Mutations in an antibody Fv designed against a bacterial DUF4397 protein

The target was a bacterial DUF4397 domain-containing protein, possibly a single domain of it. The site comprised strands and adjoining loops, with several tyrosines among smaller residues. All structures and changes in binding described here were predicted by a computational model, and none was measured.

Target sequence: MAAGAASARNTTAFAAETKIVSLYATVPVFVKFGDSTVTAASTDHYFPAGLYYDIAIGGDQAGHYTHLAVLRSGTTSGDVYLSEKE

Starting Fv: VH: EVQLVQSGAEVKKPGASVKVSCKASGYTSDRSINHWVRQAPGQGLEWIGGILPLFGPAKYRQKFQGRVTMTADTSTSTVYMELSSLRSEDTAVYYCARQSLPSRDSSSGHYKVVWGQGTLVTVSS VL: DVQVTQSPSSLSASVGDRVTITCRSSQSINEDNYANTLSWYLHKPGKAPQLLIYETSKRASGVPDRFSGSGSGTDFTLTISSLQPEDFATYYCMQQDGTTWTFGQGTKVEIK

Folding the sequences together gives this model.
Amino acid sequence: MAAGAASARNTTAFAAETKIVSLYATVPVFVKFGDSTVTAASTDHYFPAGLYYDIAIGGDQAGHYTHLAVLRSGTTSGDVYLSEKE
Amino acid sequence: EVQLVQSGAEVKKPGASVKVSCKASGYTSDRSINHWVRQAPGQGLEWIGGILPLFGPAKYRQKFQGRVTMTADTSTSTVYMELSSLRSEDTAVYYCARQSLPSRDSSSGHYKVVWGQGTLVTVSS
Amino acid sequence: DVQVTQSPSSLSASVGDRVTITCRSSQSINEDNYANTLSWYLHKPGKAPQLLIYETSKRASGVPDRFSGSGSGTDFTLTISSLQPEDFATYYCMQQDGTTWTFGQGTKVEIK
């Protein structure tokens, strides 16, 4: 997915059985998890470029996020790679 | 320790295609970028593209866009590069390289890169 | 696309000499960014490329301490403090930008 000047999110919701989202960014980004309306802002959680992350998107009793939004942190656009794990 | 073993040398005619394989042996994970780099005779190293097997997509140098396809078979720990519409200037040694993706975990080796032995592709016109 | 230029294109030196190779990138490199980094490789005919330096100045495993890297922004340097006979090779700087690698044109080091 694109990491650009405007907030972008995955178009297809995470599968109901997804427990972990793997994330790799090519530029530094701000990230926010939520529903199909989520947007990312510069006050959201910062992820540096070039590091691999596994992120829990909900536990048994926690909310299960369906989307994440990304916004580039600097002036260079790039990509965010996502993979879903059960 | 990871080792990369590439398929053997190929001789091709102009206009044909070649598919080079790169098999990882030893302990591996899909947390990698698998690159392809070539060196034509008398030339420097040239990056062709890379694939991220965990995430699926490949990215190619613009000069190769439309002629190259990179794929991964995670069940055999093998990546492939197929180059089509071969020309004599595609004669080169083709290398695969596996770059591990680093994590915040301090136990991983940052930017560990392993190289294959190279595959000579000769395109004779 | 990123452009990476090395200087010189070739050089001749004697065993024991200090050798300096420079690399200039068209795109500034932020050393706090693991996806926008500069590396140095050694390449000999018939062998796979060998990583010498990653993240500007960090020596790869097994690389002798006569190899050092430095620089920031767009200008980078590989130094071999005392050239050895096995150091006859072509040296490449390489910038990683995201998932993309860009090599310099190479510097051939010949031992007199």

Numbering is sequential along each chain and follows no antibody scheme. Antibody residues are marked VH or VL, and unmarked residues belong to the target. Each round mutated the reference, meaning the best design up to that point.

Round 1 tested VH L54Y in CDR-H2, where the leucine lay against Tyr52 and Ser83 and made a backbone hydrogen bond to Ser83. By the model, the variant was less likely to bind, and it was dropped. The tyrosine kept only the hydrogen bond, while VH Phe55 lost its packing against Tyr24 and VH Pro57 against Tyr81. The larger ring probably unsettled the loop, outweighing a new salt bridge between VH Asp30 and Lys85.

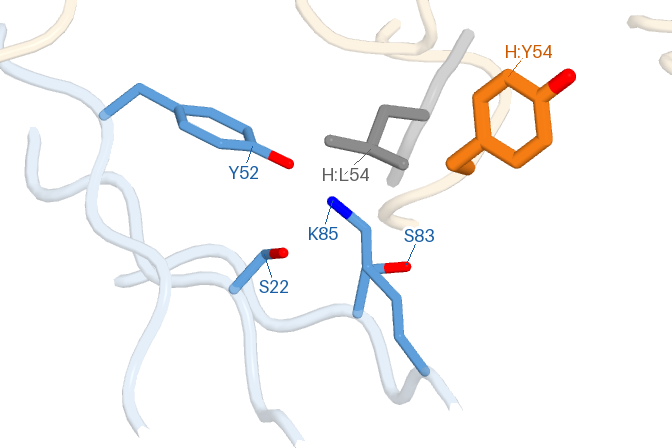
VH L54Y, with the old side chain in gray, the new one in orange, and target Ser22, Tyr52, Ser83 and Lys85 in blue. Only one of the repeated predictions is pictured each time, with dashes for its possible hydrogen bonds; the text goes by what most predictions agree on, which may be fewer bonds.

Round 2 made VH P53V at a CDR-H2 proline with no stable target contact. The model rated binding less likely, so the proline stayed. Valine also made no lasting contact. VH Leu52 reached Tyr24, but VH Leu54 lost its hydrogen bond to Ser83, suggesting that the rigid proline helped position the neighboring backbone.

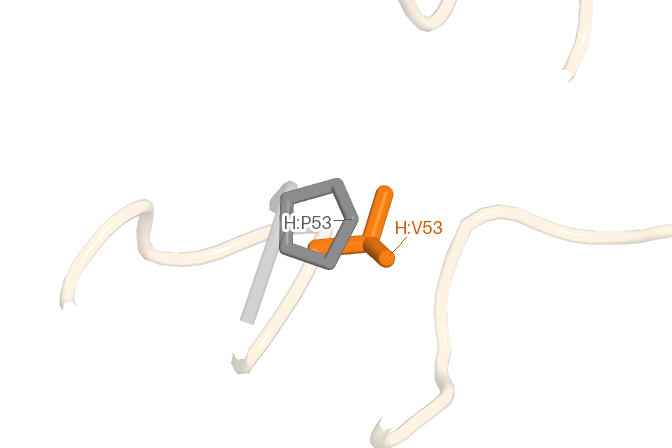
VH P53V, with no target residue near enough to be drawn.

Round 3 combined VH L54F, VH P57R and VL T99K. The leucine contacted Tyr52 and Ser83, the proline rested on Tyr81, and the CDR-L3 threonine grazed Tyr24, Thr26 and Tyr81. This variant was far less likely to bind in the model and was discarded. It could not be placed reliably on the target. Added bulk and positive charge may have suited the aromatic surface poorly, but no single mutation could be blamed.

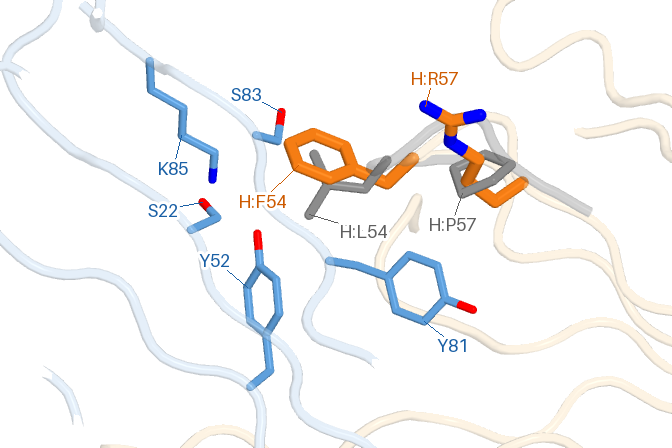
VH L54F and P57R with target Ser22, Tyr52, Tyr81, Ser83 and Lys85.

Round 4 introduced VH F55Y, S103W and R104L. The CDR-H2 phenylalanine sat among Ser22, Tyr24, Tyr52, Tyr81, Leu82 and Ser83. In CDR-H3, the serine brushed Leu51 and Tyr52, and the arginine lay on Tyr53. Predicted binding became far less likely, and the reference stood. No dependable binding geometry emerged. Burying a hydroxyl at VH 55 was one plausible cause, although the CDR-H3 mutations could also have been responsible.

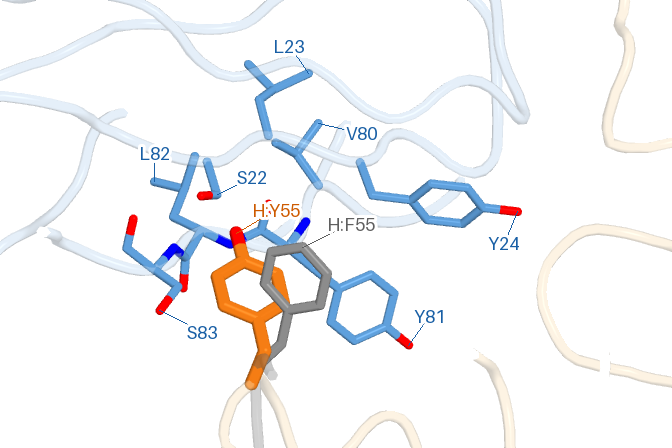
VH F55Y, with the variant laid onto the earlier pose, among target Ser22, Tyr24, Tyr81, Leu82 and Ser83.

Round 5 tested VH S103T alone, at the serine lightly touching Leu51 and Tyr52. The variant was more likely to bind, by the model, and became the reference. Threonine settled against Tyr52, although VH Arg104 stopped packing against Tyr53. The extra methyl group probably filled space beside the Tyr52 ring.

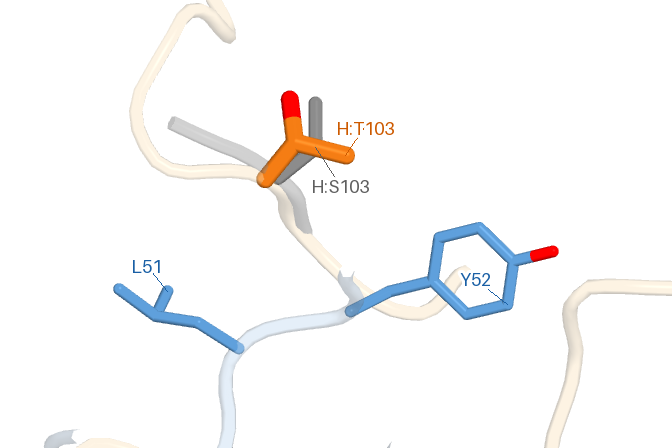
VH S103T beside target Leu51 and Tyr52.

Round 6 made VL K58N in CDR-L2, where the lysine had no persistent target contact. The modelled likelihood of binding was about the same, and the mutation was not kept. Asparagine likewise stayed clear of the target, as expected outside the interface.

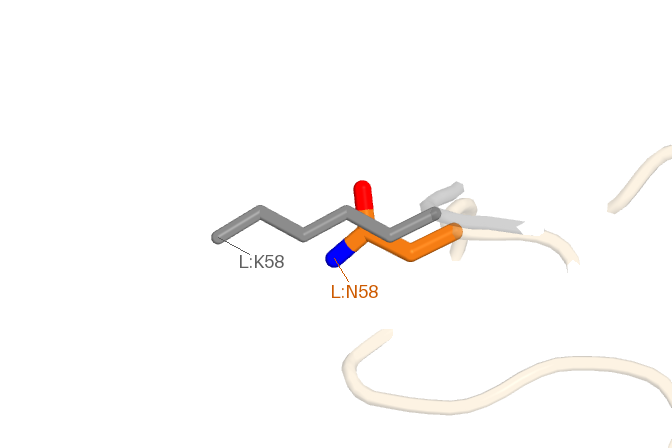
VL K58N, with no target residue in drawing range.

Round 7 tested VH L52R at a CDR-H2 leucine that leaned on Tyr81. The model judged the variant far less likely to bind, and leucine was retained. The complex could not be predicted with confidence. A long, charged side chain presumably fitted badly where a compact hydrophobic one had met the tyrosine.

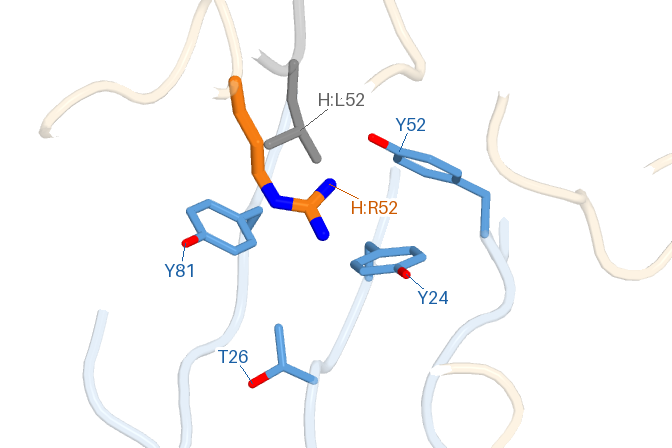
VH L52R with target Tyr24, Thr26, Tyr52 and Tyr81.

Round 8 combined VH R104H, VL Y34L and VL T99V. In the reference, the arginine now rested on Leu51 and the threonine on Tyr81. The CDR-L1 tyrosine covered Gly50 and Leu51 and shared a backbone hydrogen bond with Ala49. Binding was more likely by the model, and all three mutations were carried forward. Histidine only skimmed Leu51, Tyr52 and Tyr53, leucine kept the packing without the hydrogen bond, and valine stayed on Tyr81. VH Lys59 gained a salt bridge with Asp79, while packing was lost between VH Leu54 and Ser83 and between VH Leu101 and Tyr52. The salt bridge and a less polar partner for Tyr81 may have helped, but the individual effects were not separated.

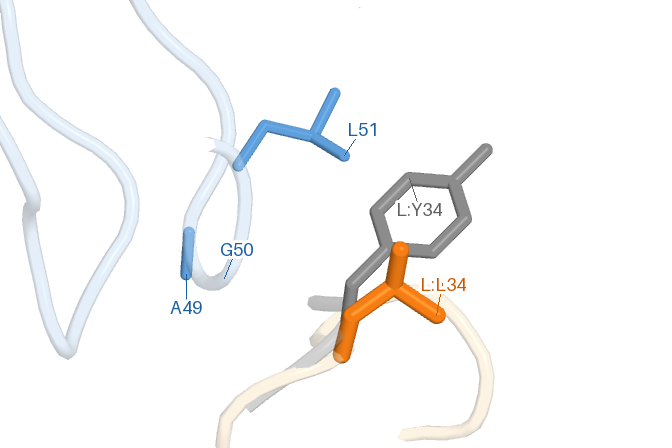
VL Y34L beside target Ala49, Gly50 and Leu51.

Round 9 paired VH P57A, at the proline on Tyr81, with VH S100E, at a CDR-H3 serine lacking stable target contact. The model found the pair more likely to bind, making it the new reference. Alanine still met Tyr81, and glutamate found no steady partner on the target, so the contacts did not explain the gain.

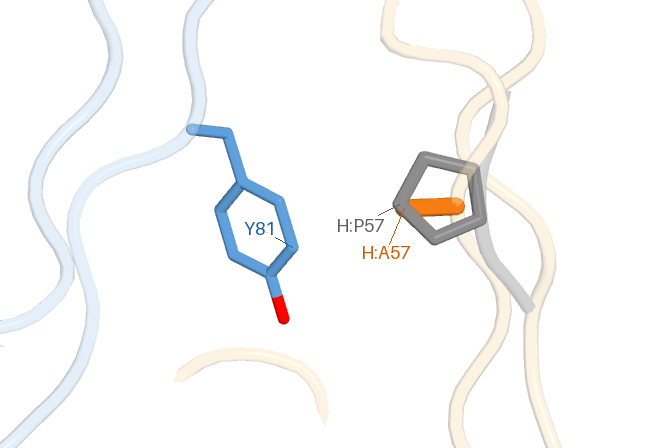
VH P57A next to target Tyr81.

Round 10 made VL N33S in CDR-L1, where the asparagine grazed Thr26, Val27, Pro28 and Ala49. The variant was about as likely to bind, by the model, and was not adopted. Serine brushed only Ala49. VL Asn36 gained a hydrogen bond to the Thr26 backbone, perhaps offsetting the loss of VL Leu34 packing against Gly50 and Leu51.

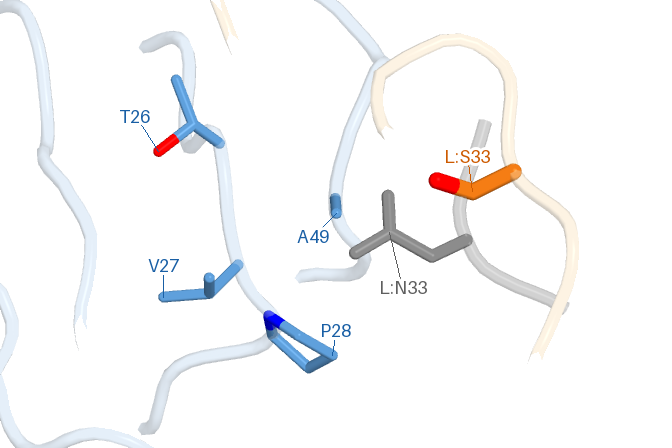
VL N33S with target Thr26, Val27, Pro28 and Ala49.

Round 11 introduced VH I33V, VH S107E and VL L34F. The CDR-H1 isoleucine had marginal contact with Tyr24, as did the CDR-H3 serine with Leu51, and the leucine covered Gly50 and Leu51. The predicted likelihood of binding fell, leaving the reference in place. Phenylalanine kept the packing and restored the backbone hydrogen bond with Ala49, but both VH positions lost touch with the target. Those small losses or the added charge may have contributed.

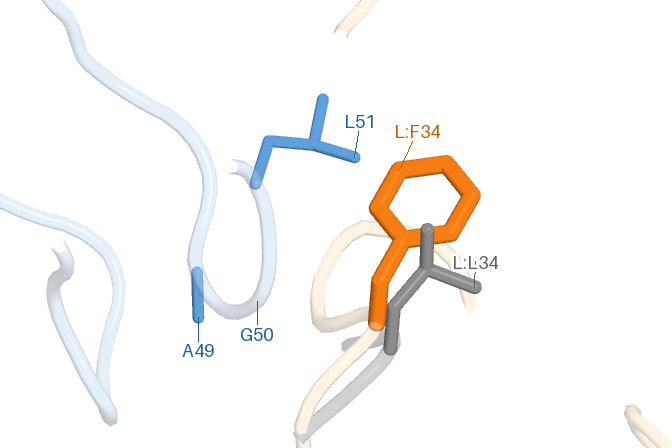
VL L34F beside target Ala49, Gly50 and Leu51.

Round 12 combined VH L101V, VL L34D and VL G98P. The CDR-H3 leucine lay on Tyr24, the VL leucine on Gly50 and Leu51, and the CDR-L3 glycine just reached Thr26. By the model, this set was less likely to bind, and it was rejected. Valine contacted Tyr24 and Tyr52, and proline Thr26 and Gly50, but aspartate made no stable contact. VL Ala35 lost its packing against Thr26, and VL Val99 shifted from Tyr81 to Tyr24. New packing of VH Leu52 against Tyr24 and VH His104 against Tyr53 did not compensate. A charge near the nonpolar loop or a stiffened CDR-L3 may have been the cause.

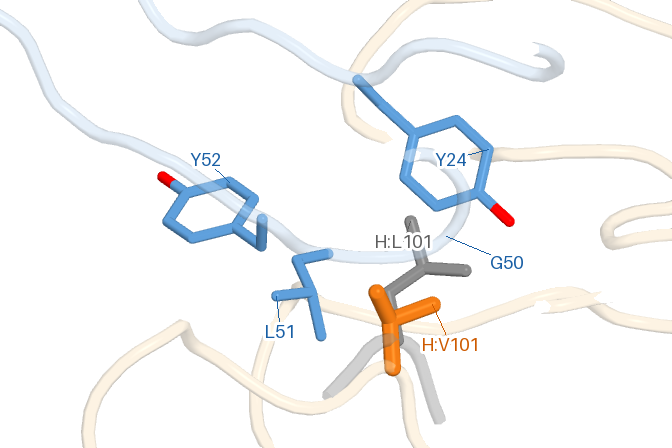
VH L101V with target Tyr24, Gly50, Leu51 and Tyr52.

Round 13 tested VL N33L and L34N, exchanging the asparagine that skimmed Thr26 through Pro28 and Ala49 with the leucine on Gly50 and Leu51. The model found binding about equally likely, and the reference was unchanged. The new leucine took over Leu51, while the asparagine grazed Tyr24 and Gly50. VL Asp32 met Ala49, and VL Asn36 hydrogen-bonded to the Thr26 backbone. CDR-L1 apparently had more than one comparable arrangement.

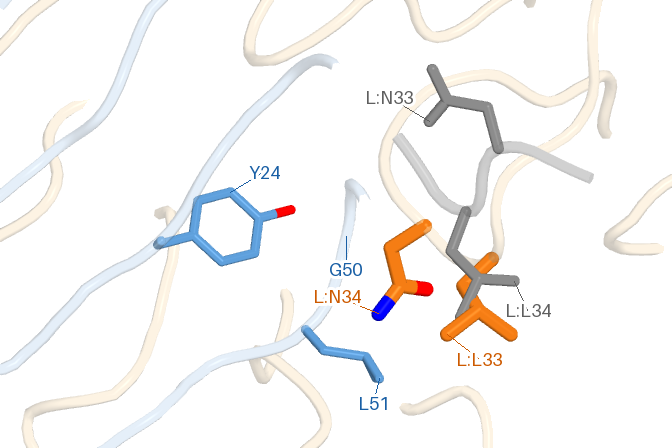
VL N33L and L34N, with the old binder laid onto the new pose, near target Tyr24, Gly50 and Leu51.

Round 14 made VH H104V, VL G98Y and VL V99N. The histidine brushed Leu51, the glycine brushed Thr26, and the valine rested on Tyr81. The result was far less likely to bind, by the model, and was set aside. VH Val104 met Tyr53, VH Leu52 reached Tyr24, and VL Tyr98 spread over Tyr24, Thr26, Ala49 and Gly50. However, VL Asn99 left Tyr81, VL Leu34 lost Gly50, and VL Ala35 lost Thr26. The tyrosine may have crowded CDR-L1 while the asparagine removed a useful hydrophobic contact.

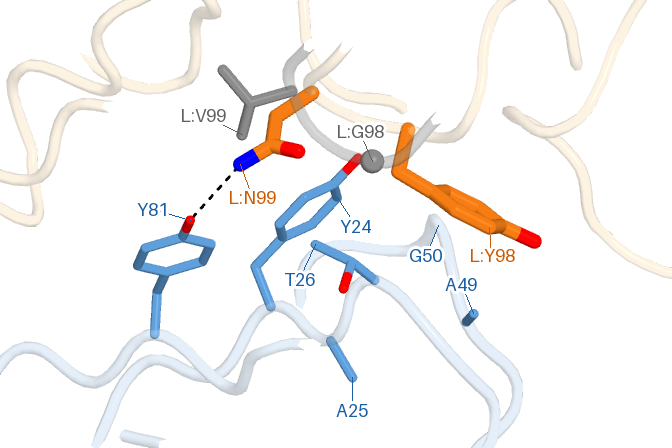
VL G98Y and V99N with target Tyr24, Thr26, Ala49, Gly50 and Tyr81.

Round 15 tested VL G98L alone, at the glycine bordering Thr26. The predicted likelihood of binding hardly moved, and glycine was kept. Leucine packed against Thr26 and Ala49, VH Leu101 gained Tyr52, and VH Leu52 moved from Tyr81 to Tyr24. Meanwhile, VL Leu34 lost Gly50, the VH Lys59 salt bridge with Asp79 broke, and VH Arg31 approached the like-charged Lys85. Poorer electrostatics probably cancelled the added packing.

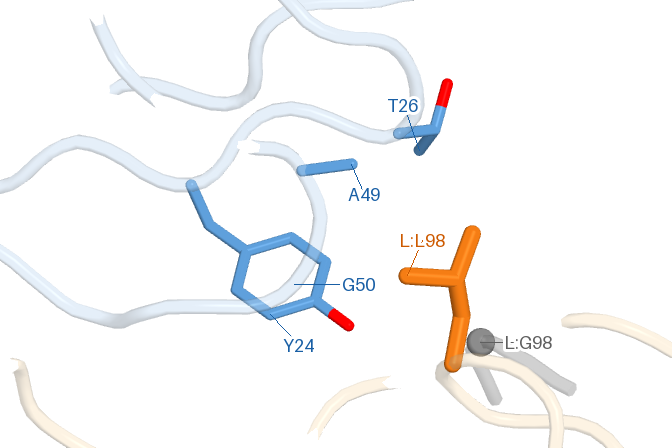
VL G98L, with the old binder laid onto the new pose, near target Tyr24, Thr26, Ala49 and Gly50.

The best design was the reference from round 9, carrying VH P57A, S100E, S103T and R104H with VL Y34L and T99V. By the model, it was far more likely to bind than the starting Fv, and its interface was predicted with confidence.

Final Fv: VH: EVQLVQSGAEVKKPGASVKVSCKASGYTSDRSINHWVRQAPGQGLEWIGGILPLFGAAKYRQKFQGRVTMTADTSTSTVYMELSSLRSEDTAVYYCARQELPTHDSSSGHYKVVWGQGTLVTVSS VL: DVQVTQSPSSLSASVGDRVTITCRSSQSINEDNLANTLSWYLHKPGKAPQLLIYETSKRASGVPDRFSGSGSGTDFTLTISSLQPEDFATYYCMQQDGVTWTFGQGTKVEIK

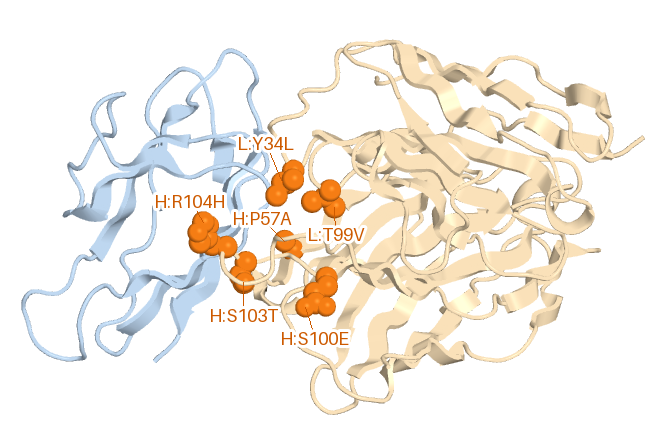
The final complex, with the target in pale blue, the Fv in pale orange, and side chains that differ from the start as orange spheres.

Overall, the predictions favored closely fitted, mostly nonpolar side chains against Tyr24, Tyr52 and Tyr81. VH Phe55 sat at the center, supported by leucines at VH 52, 54 and 101, a small residue at VH 57, threonine at VH 103 and valine at VL 99, while VH Pro53 appeared to shape CDR-H2. Polar anchors were the backbone hydrogen bonds from VH Leu54 to Ser83 and from VH Pro102 to Tyr52, and the salt bridge from VH Lys59 to Asp79. VH Arg31 also lay against Tyr52, and VL Leu34 and Ala35 covered a more adaptable edge at Thr26 and Ala49 through Leu51. The predictions disfavored arginine at VH 52, valine at VH 53 and tyrosine at VH 54. On the weaker evidence of combined mutations, they also argued against tyrosine at VH 55, tryptophan at VH 103, aspartate at VL 34, and lysine or asparagine at VL 99. Variants with a larger residue at VL 98 gained contacts but lost others, and none was predicted to be more likely to bind.